# Substitutions in a minibinder against a Deinococcus antitoxin domain protein

The target was the Xre/MbcA/ParS-like antitoxin toxin-binding domain-containing protein from Deinococcus, possibly a single domain of it.

Target sequence: MTTTEGPTAHLLMDARDPRSGKLDARRVASTFGLTMRELAQALERDPSGLSKHPTSDSLQEPLHELEEIGLHLREVFGDLGVGRMWLRAPNPVLEGRAPLSYLLERRPVAVQRLLLLAETGTPT

Starting minibinder, 66 residues: IDEYPAVEAYMKVFEANGNKSPDISAVVEAYAREHGHESPADKARLKEIFEAADLFTRVNLRILYR

Modelled complex:
Amino acid sequence: MTTTEGPTAHLLMDARDPRSGKLDARRVASTFGLTMRELAQALERDPSGLSKHPTSDSLQEPLHELEEIGLHLREVFGDLGVGRMWLRAPNPVLEGRAPLSYLLERRPVAVQRLLLLAETGTPT
Amino acid sequence: IDEYPAVEAYMKVFEANGNKSPDISAVVEAYAREHGHESPADKARLKEIFEAADLFTRVNLRILYR
Repeated sequence: MTTTEGPTAHLLMDARDPRSGKLDARRVASTFGLTMRELAQALERDPSGLSKHPTSDSLQEPLHELEEIGLHLREVFGDLGVGRMWLRAPNPVLEGRAPLSYLLERRPVAVQRLLLLAETGTPT
Repeated sequence: IDEYPAVEAYMKVFEANGNKSPDISAVVEAYAREHGHESPADKARLKEIFEAADLFTRVNLRILYR
């Protein structure tokens, strides 16, 4: 059987600038269905600066954390379109809060934990 | 079509159906009529939205009741 894994299996390539390979804030926002203002809030950055310098070195670590979440969304749901809807939907596991609300509060671990629980509940 | 209100509406129907997948086509027809989204393209989009909401609702419940 042909594996779906390649040299970029651990990356979310739609979120990266194809020339530099760096994570791009505009592409990350598009990938997660966020406005630039929402992404700026999640990163604790100014929206203007984020738009002007979307591949800044200072952004790479926080954007990589979001990339990891995107990889888990794709793994769990098979489709980032479904993942984007899940992020905004009230979630009974989170007592009615949308998972996105945790990203906006800069608590991405809460979302990561939820996705990891979903993944371990679906063994290969 | 406003995606988020549609997702919320579907999740309420799911819950009211004993936390089991309802007849998605029936939910599409009812929602389309209630909100004036009766074109074939609108109903196709609603079906896509509801299928996504159905999938992640089942995932959420699996986590909640594991």

## The site

The site was largely nonpolar. Target helices supplied V76, F77, V82, M85, W86, R88, L114, L117 and A118, and a target loop supplied A89, P90, N91, P92 and V93. The binder covered this surface mainly with helix 3, while its helix 1 lay against target M85, R88 and P90.

All structures here were computed, and every binding outcome was a prediction drawn from them rather than a measurement. Each variant carried a substitution in the binder and was compared with the reference, the best design up to that point.

## L64K

Binder L64, in helix 3, rested against target P92 and V93. Lysine here was predicted to be highly damaging. It only grazed V93, and binder N60 and I63 also lost packing against that loop, although R62 gained a hydrogen bond to the backbone of target G121. A charged side chain probably made a poor cover for this nonpolar patch.

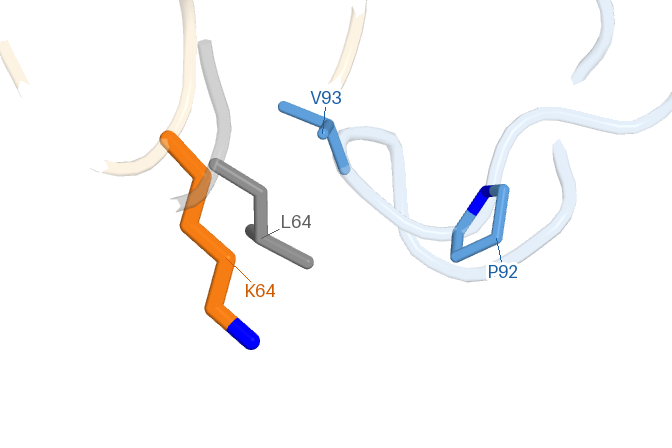
L64K beside target P92 and V93, with the old side chain in gray, the new one in orange and target residues in blue. The close-ups each come from a single predicted structure, whose polar contacts are dashed; the text follows the consensus of the predictions, so the two can differ.

## I49L

In helix 3, binder I49 touched target M85. The leucine variant was far less likely to bind, by the model. Leucine still met M85, but binder E3 no longer did. Moving the side-chain branch may have disturbed the local fit, though the contacts hardly explained so large an effect.

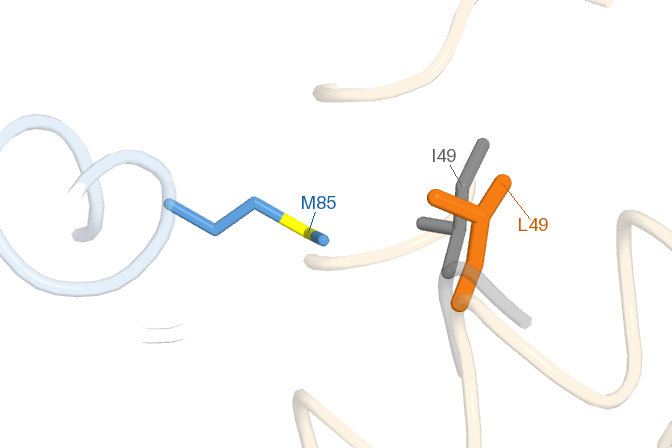
I49L next to target M85.

## I49H

Histidine was next to replace binder I49 against target M85. The substitution was predicted to be strongly deleterious. The binder could not be placed reliably, perhaps because a polar ring suited methionine less well than an aliphatic chain did.

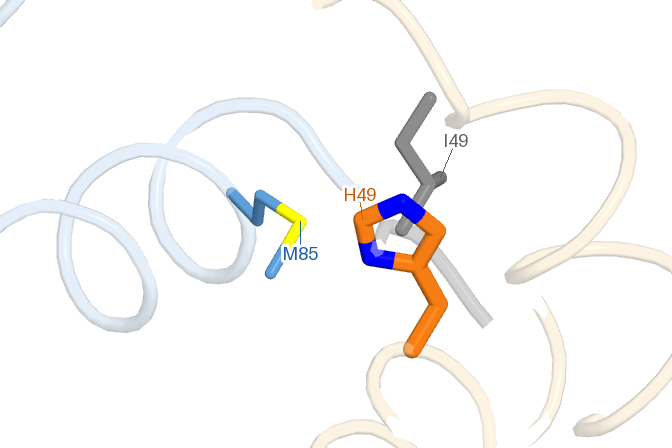
I49H with target M85.

## N60V

Binder N60, in helix 3, hydrogen-bonded to target W86 and N91 and lay against P92. With valine, the design was far inferior by the score. No dependable complex emerged. Valine's side chain cannot form hydrogen bonds, which was the likely difficulty.

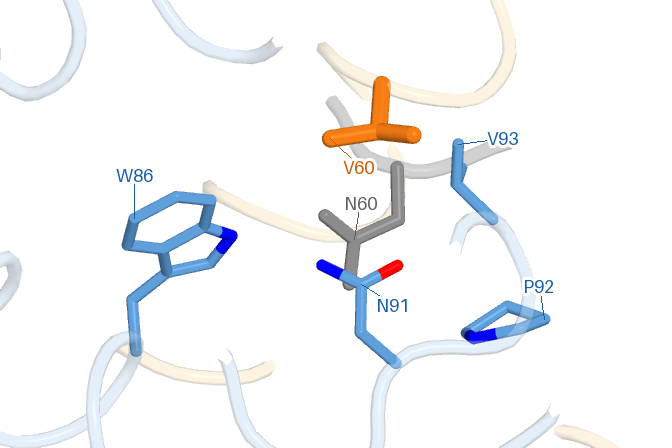
N60V, superimposed on the reference pose, with target W86, N91, P92 and V93.

## A52T

The methyl group of binder A52, in helix 3, sat against target V82 and M85. Threonine was predicted to be very harmful. The binding arrangement became uncertain, possibly because this close approach left no room for a larger, partly polar residue.

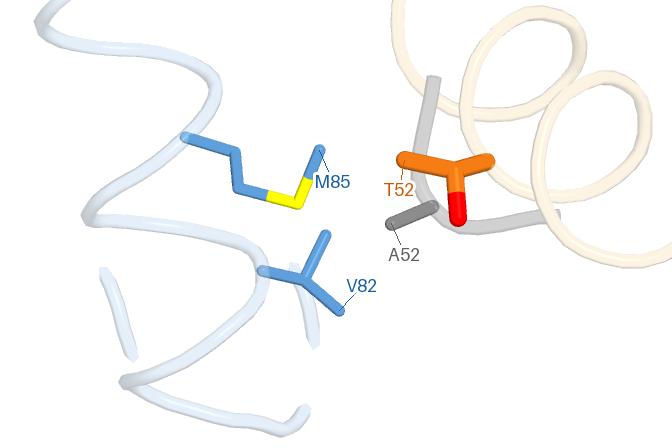
A52T beside target V82 and M85.

## E3M

Binder E3, in helix 1, leaned on target M85. By the model, methionine made binding much less likely. It kept that contact, and binder R66 gained one with target T122, so the contacts did not account for the result.

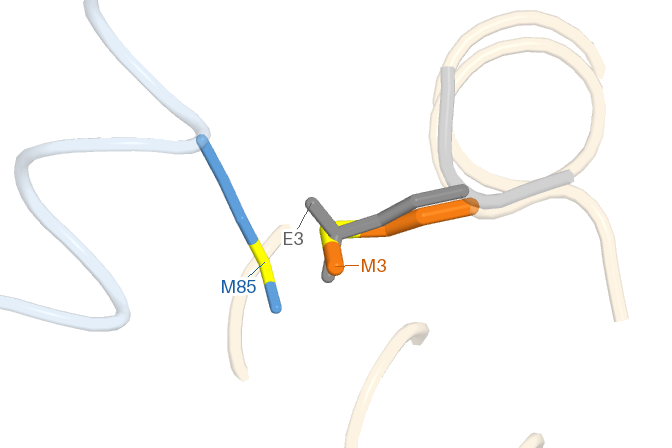
E3M near target M85.

## N60M

This variant put methionine in place of binder N60, the hydrogen-bond partner of target W86 and N91. It was predicted to be severely damaging, and no trustworthy pose resulted. A longer nonpolar chain presumably could not do the amide's job.

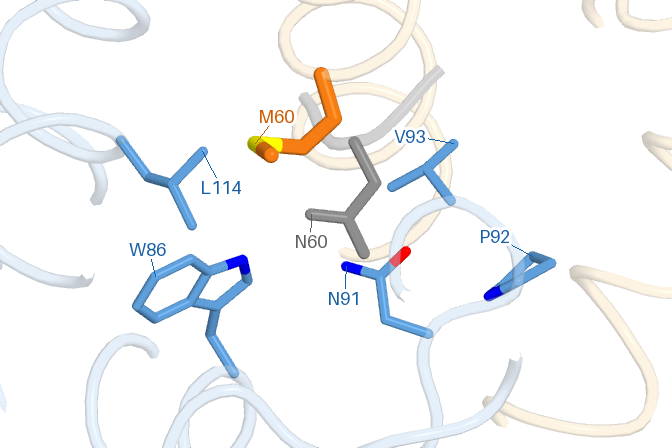
N60M among target W86, N91, P92, V93 and L114.

## R66V

Binder R66, in the C-terminal loop, only brushed target L117. The valine variant was markedly inferior by the score. Valine made a similarly faint contact with target G121. Such marginal contacts left the size of the change unexplained.

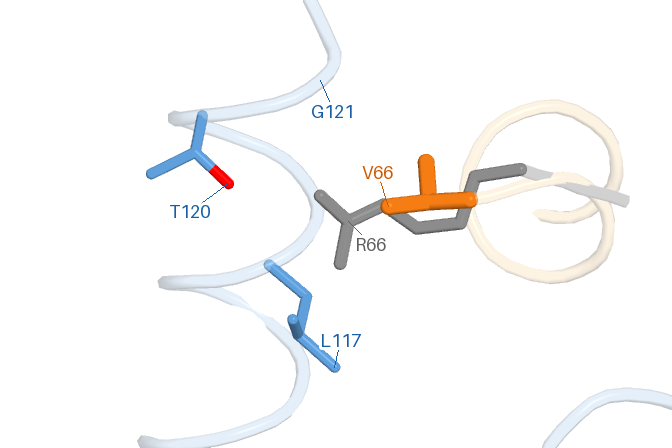
R66V with target L117, T120 and G121.

## N60T

Threonine replaced binder N60, exchanging the amide that bonded to target W86 and N91 for a short, hydroxyl-bearing side chain. This was predicted to be highly deleterious. The model settled on no reliable placement. Polarity alone apparently fell short of asparagine's reach and bonding geometry.

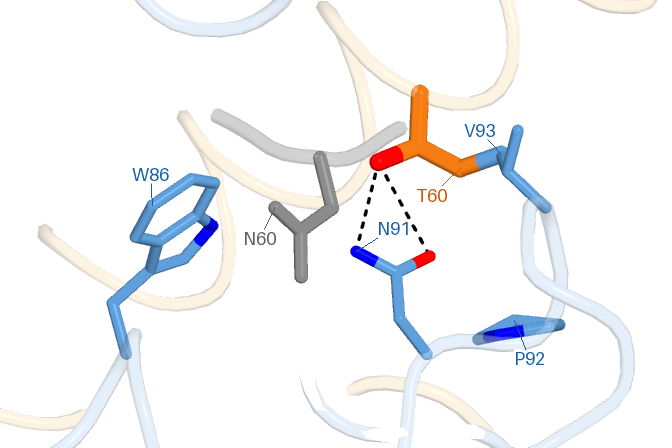
N60T beside target W86, N91, P92 and V93.

## F56I

Binder F56, in helix 3, contacted target F77, M85, W86 and A89. Isoleucine was predicted to be advantageous, and this variant became the reference. I56 kept target M85 and W86, gave up F77 and A89, and picked up V82. A compact, branched side chain may have seated more closely against that target helix.

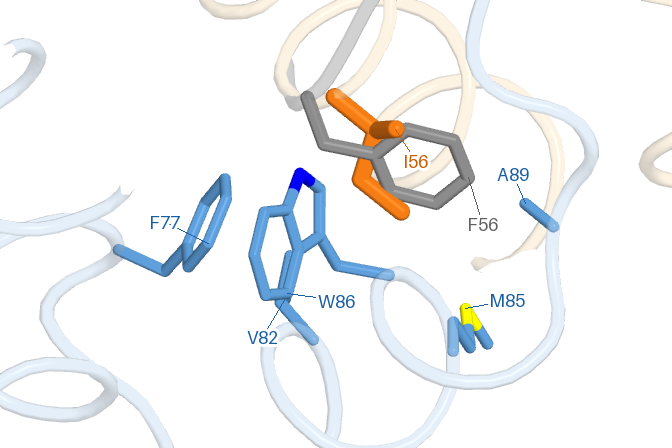
F56I among target F77, V82, M85, W86 and A89.

## I56W

Binder I56 now lay against target V82, M85 and W86. With tryptophan there, the design was much less likely to bind, by the model. Its position on the target was unresolved, and the bulky indole was probably more than the space could hold.

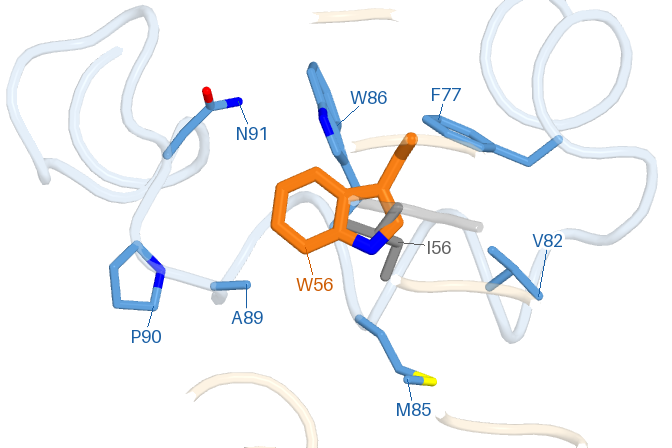
I56W with surrounding target residues, including F77, V82, M85 and W86.

## L64F

Phenylalanine took the place of binder L64 over target P92 and V93. The substitution was predicted to be very harmful. The ring retained only V93. Binder N60 and E8 lost their packing against target P92 and P90, respectively, while binder R62 gained a hydrogen bond to the backbone of target A118. The loop seemed to require leucine's shape as well as its hydrophobicity.

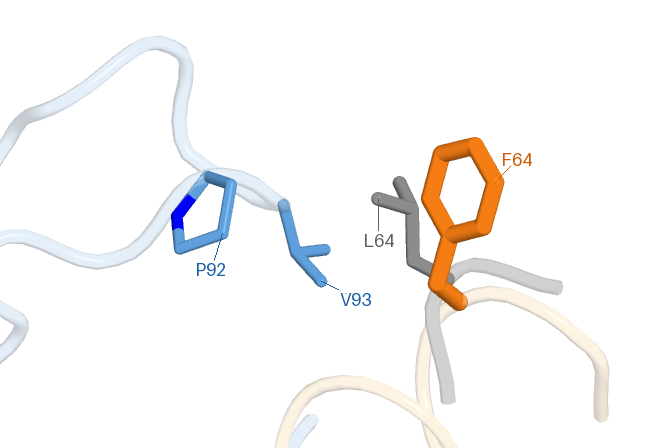
L64F next to target P92 and V93.

## R66Q

Binder R66, with its glancing contact to target L117, was changed to glutamine. The variant was superior by the score and became the reference, now carrying F56I+R66Q. Q66 hydrogen-bonded to the backbone of L117, while binder Y4 and R62 gained contacts with target M85 and G121, respectively. The new bond plausibly anchored the binder's tail.

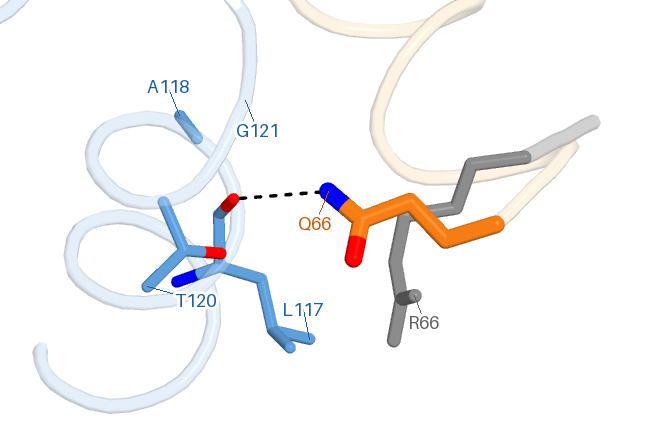
R66Q near target L117, A118, T120 and G121.

## I56M

Methionine replaced binder I56, which touched target V82, M85 and W86. It was predicted to be strongly damaging. M56 lost V82, and helix 1 shed contacts too: binder E3 and V7 with target M85, and binder E8 with target P90. A flexible, unbranched chain may have positioned the binder less precisely.

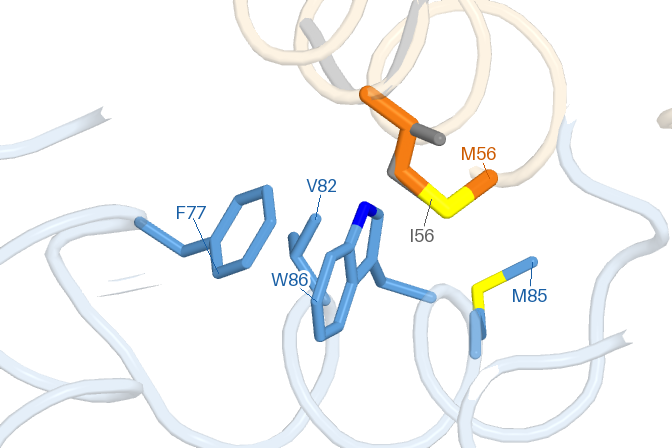
I56M with target F77, V82, M85 and W86.

## I63M

Binder I63, in helix 3, nestled among target V93, L114, L117 and A118. The methionine variant was far inferior by the score. It kept target L114 and A118 but traded V93 and L117 for W86 and L115. Binder Q66 lost its hydrogen bond, and Y4 left target M85. The longer chain probably shifted this end of the helix.

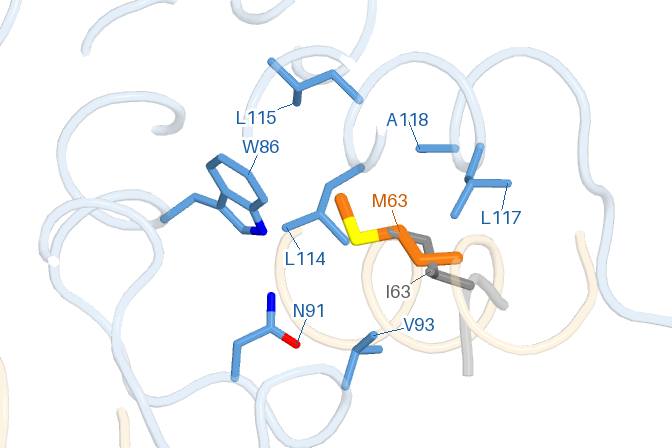
I63M amid target residues including W86, V93, L114, L115, L117 and A118.

## A30D

Binder A30, in helix 2, had no consistent contact with the target. Aspartate was predicted to be roughly neutral and was not carried forward. It found no steady partner either, and its distance from the site likely explained the tolerance.

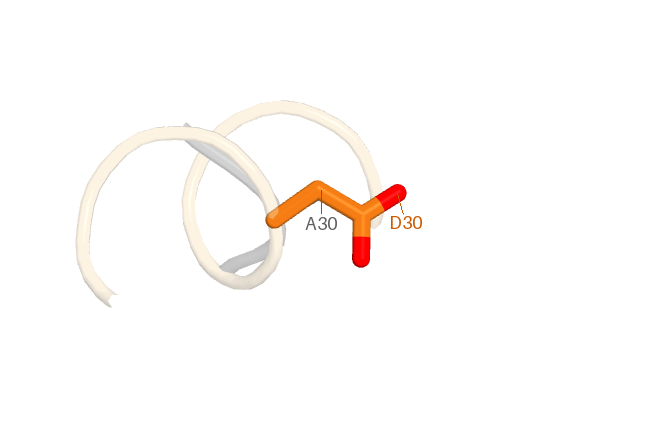
A30D, with no target residue near enough to be drawn.

## M11Y

In the reference, binder M11 of helix 1 lightly touched target A89 and P90. Tyrosine was predicted to be deleterious. It hydrogen-bonded to the backbone of target P90 and reached P92, but binder E3, Y4 and V7 all lost target M85. The gains at the loop may have come at the cost of drawing helix 1 off that methionine.

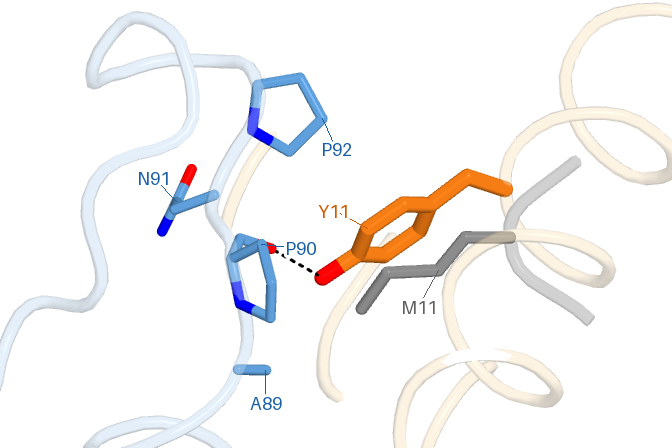
M11Y beside target A89, P90, N91 and P92.

## Y4T

Binder Y4, in helix 1, rested on target M85 and R88. Threonine was predicted to be beneficial and was kept in the new reference. T4 only skimmed R88, and binder R62 lost target G121. These losses did not explain the improvement, although removing a bulky ring may have let helix 1 settle more easily.

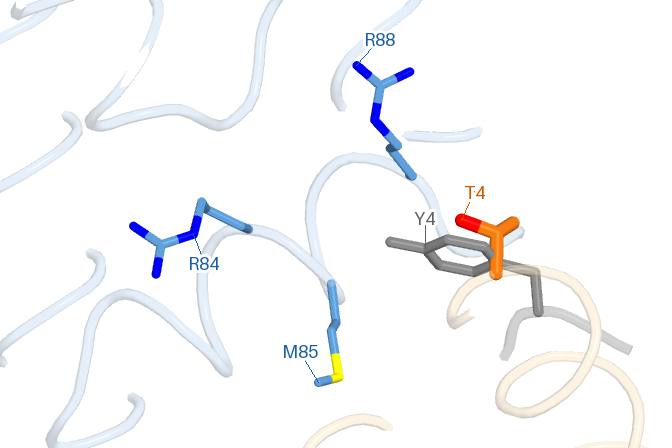
Y4T with target R84, M85 and R88.

## F56I+R66Q+Y4T

The best design overall combined these three substitutions. By the model, it was far more likely to bind than the starting design, and its interface was predicted with confidence.

Final sequence: IDETPAVEAYMKVFEANGNKSPDISAVVEAYAREHGHESPADKARLKEIFEAADLITRVNLRILYQ

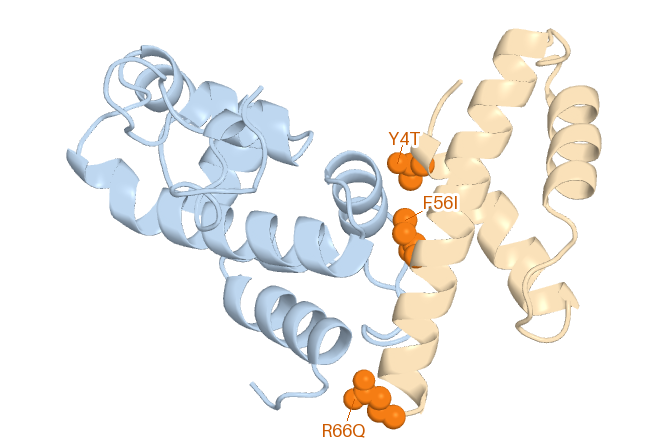
The final complex, with the target in pale blue, the binder in pale orange and the side chains from F56I+R66Q+Y4T as orange spheres.

## What the predictions favored against this target

Binder helix 3 carried the interface with a closely fitted, mostly aliphatic face. The predictions favored small A52 against target V82 and M85, branched I56 against target V82, M85 and W86, I63 between target V93 and the L114–A118 stretch, and L64 over target P92 and V93. Isoleucine was also preferred at binder position 49. Binder L55 and V59 covered target F77 but were never varied.

Amides were favored at two binder positions: N60, which bonded to target W86 and N91, and Q66, which bonded to the backbone of target L117. Binder R62, also unvaried, added a bond to the backbone of target A118. In helix 1, the preferred residues were glutamate at 3, threonine at 4 and methionine at 11.

The predictions argued against lysine or an aromatic ring at 64, added bulk at 52, tryptophan at 56, flexible methionine at 56 or 63, and loss of the amide at 60. Side-chain shape and well-placed hydrogen bonds appeared to matter more than size or hydrophobicity alone.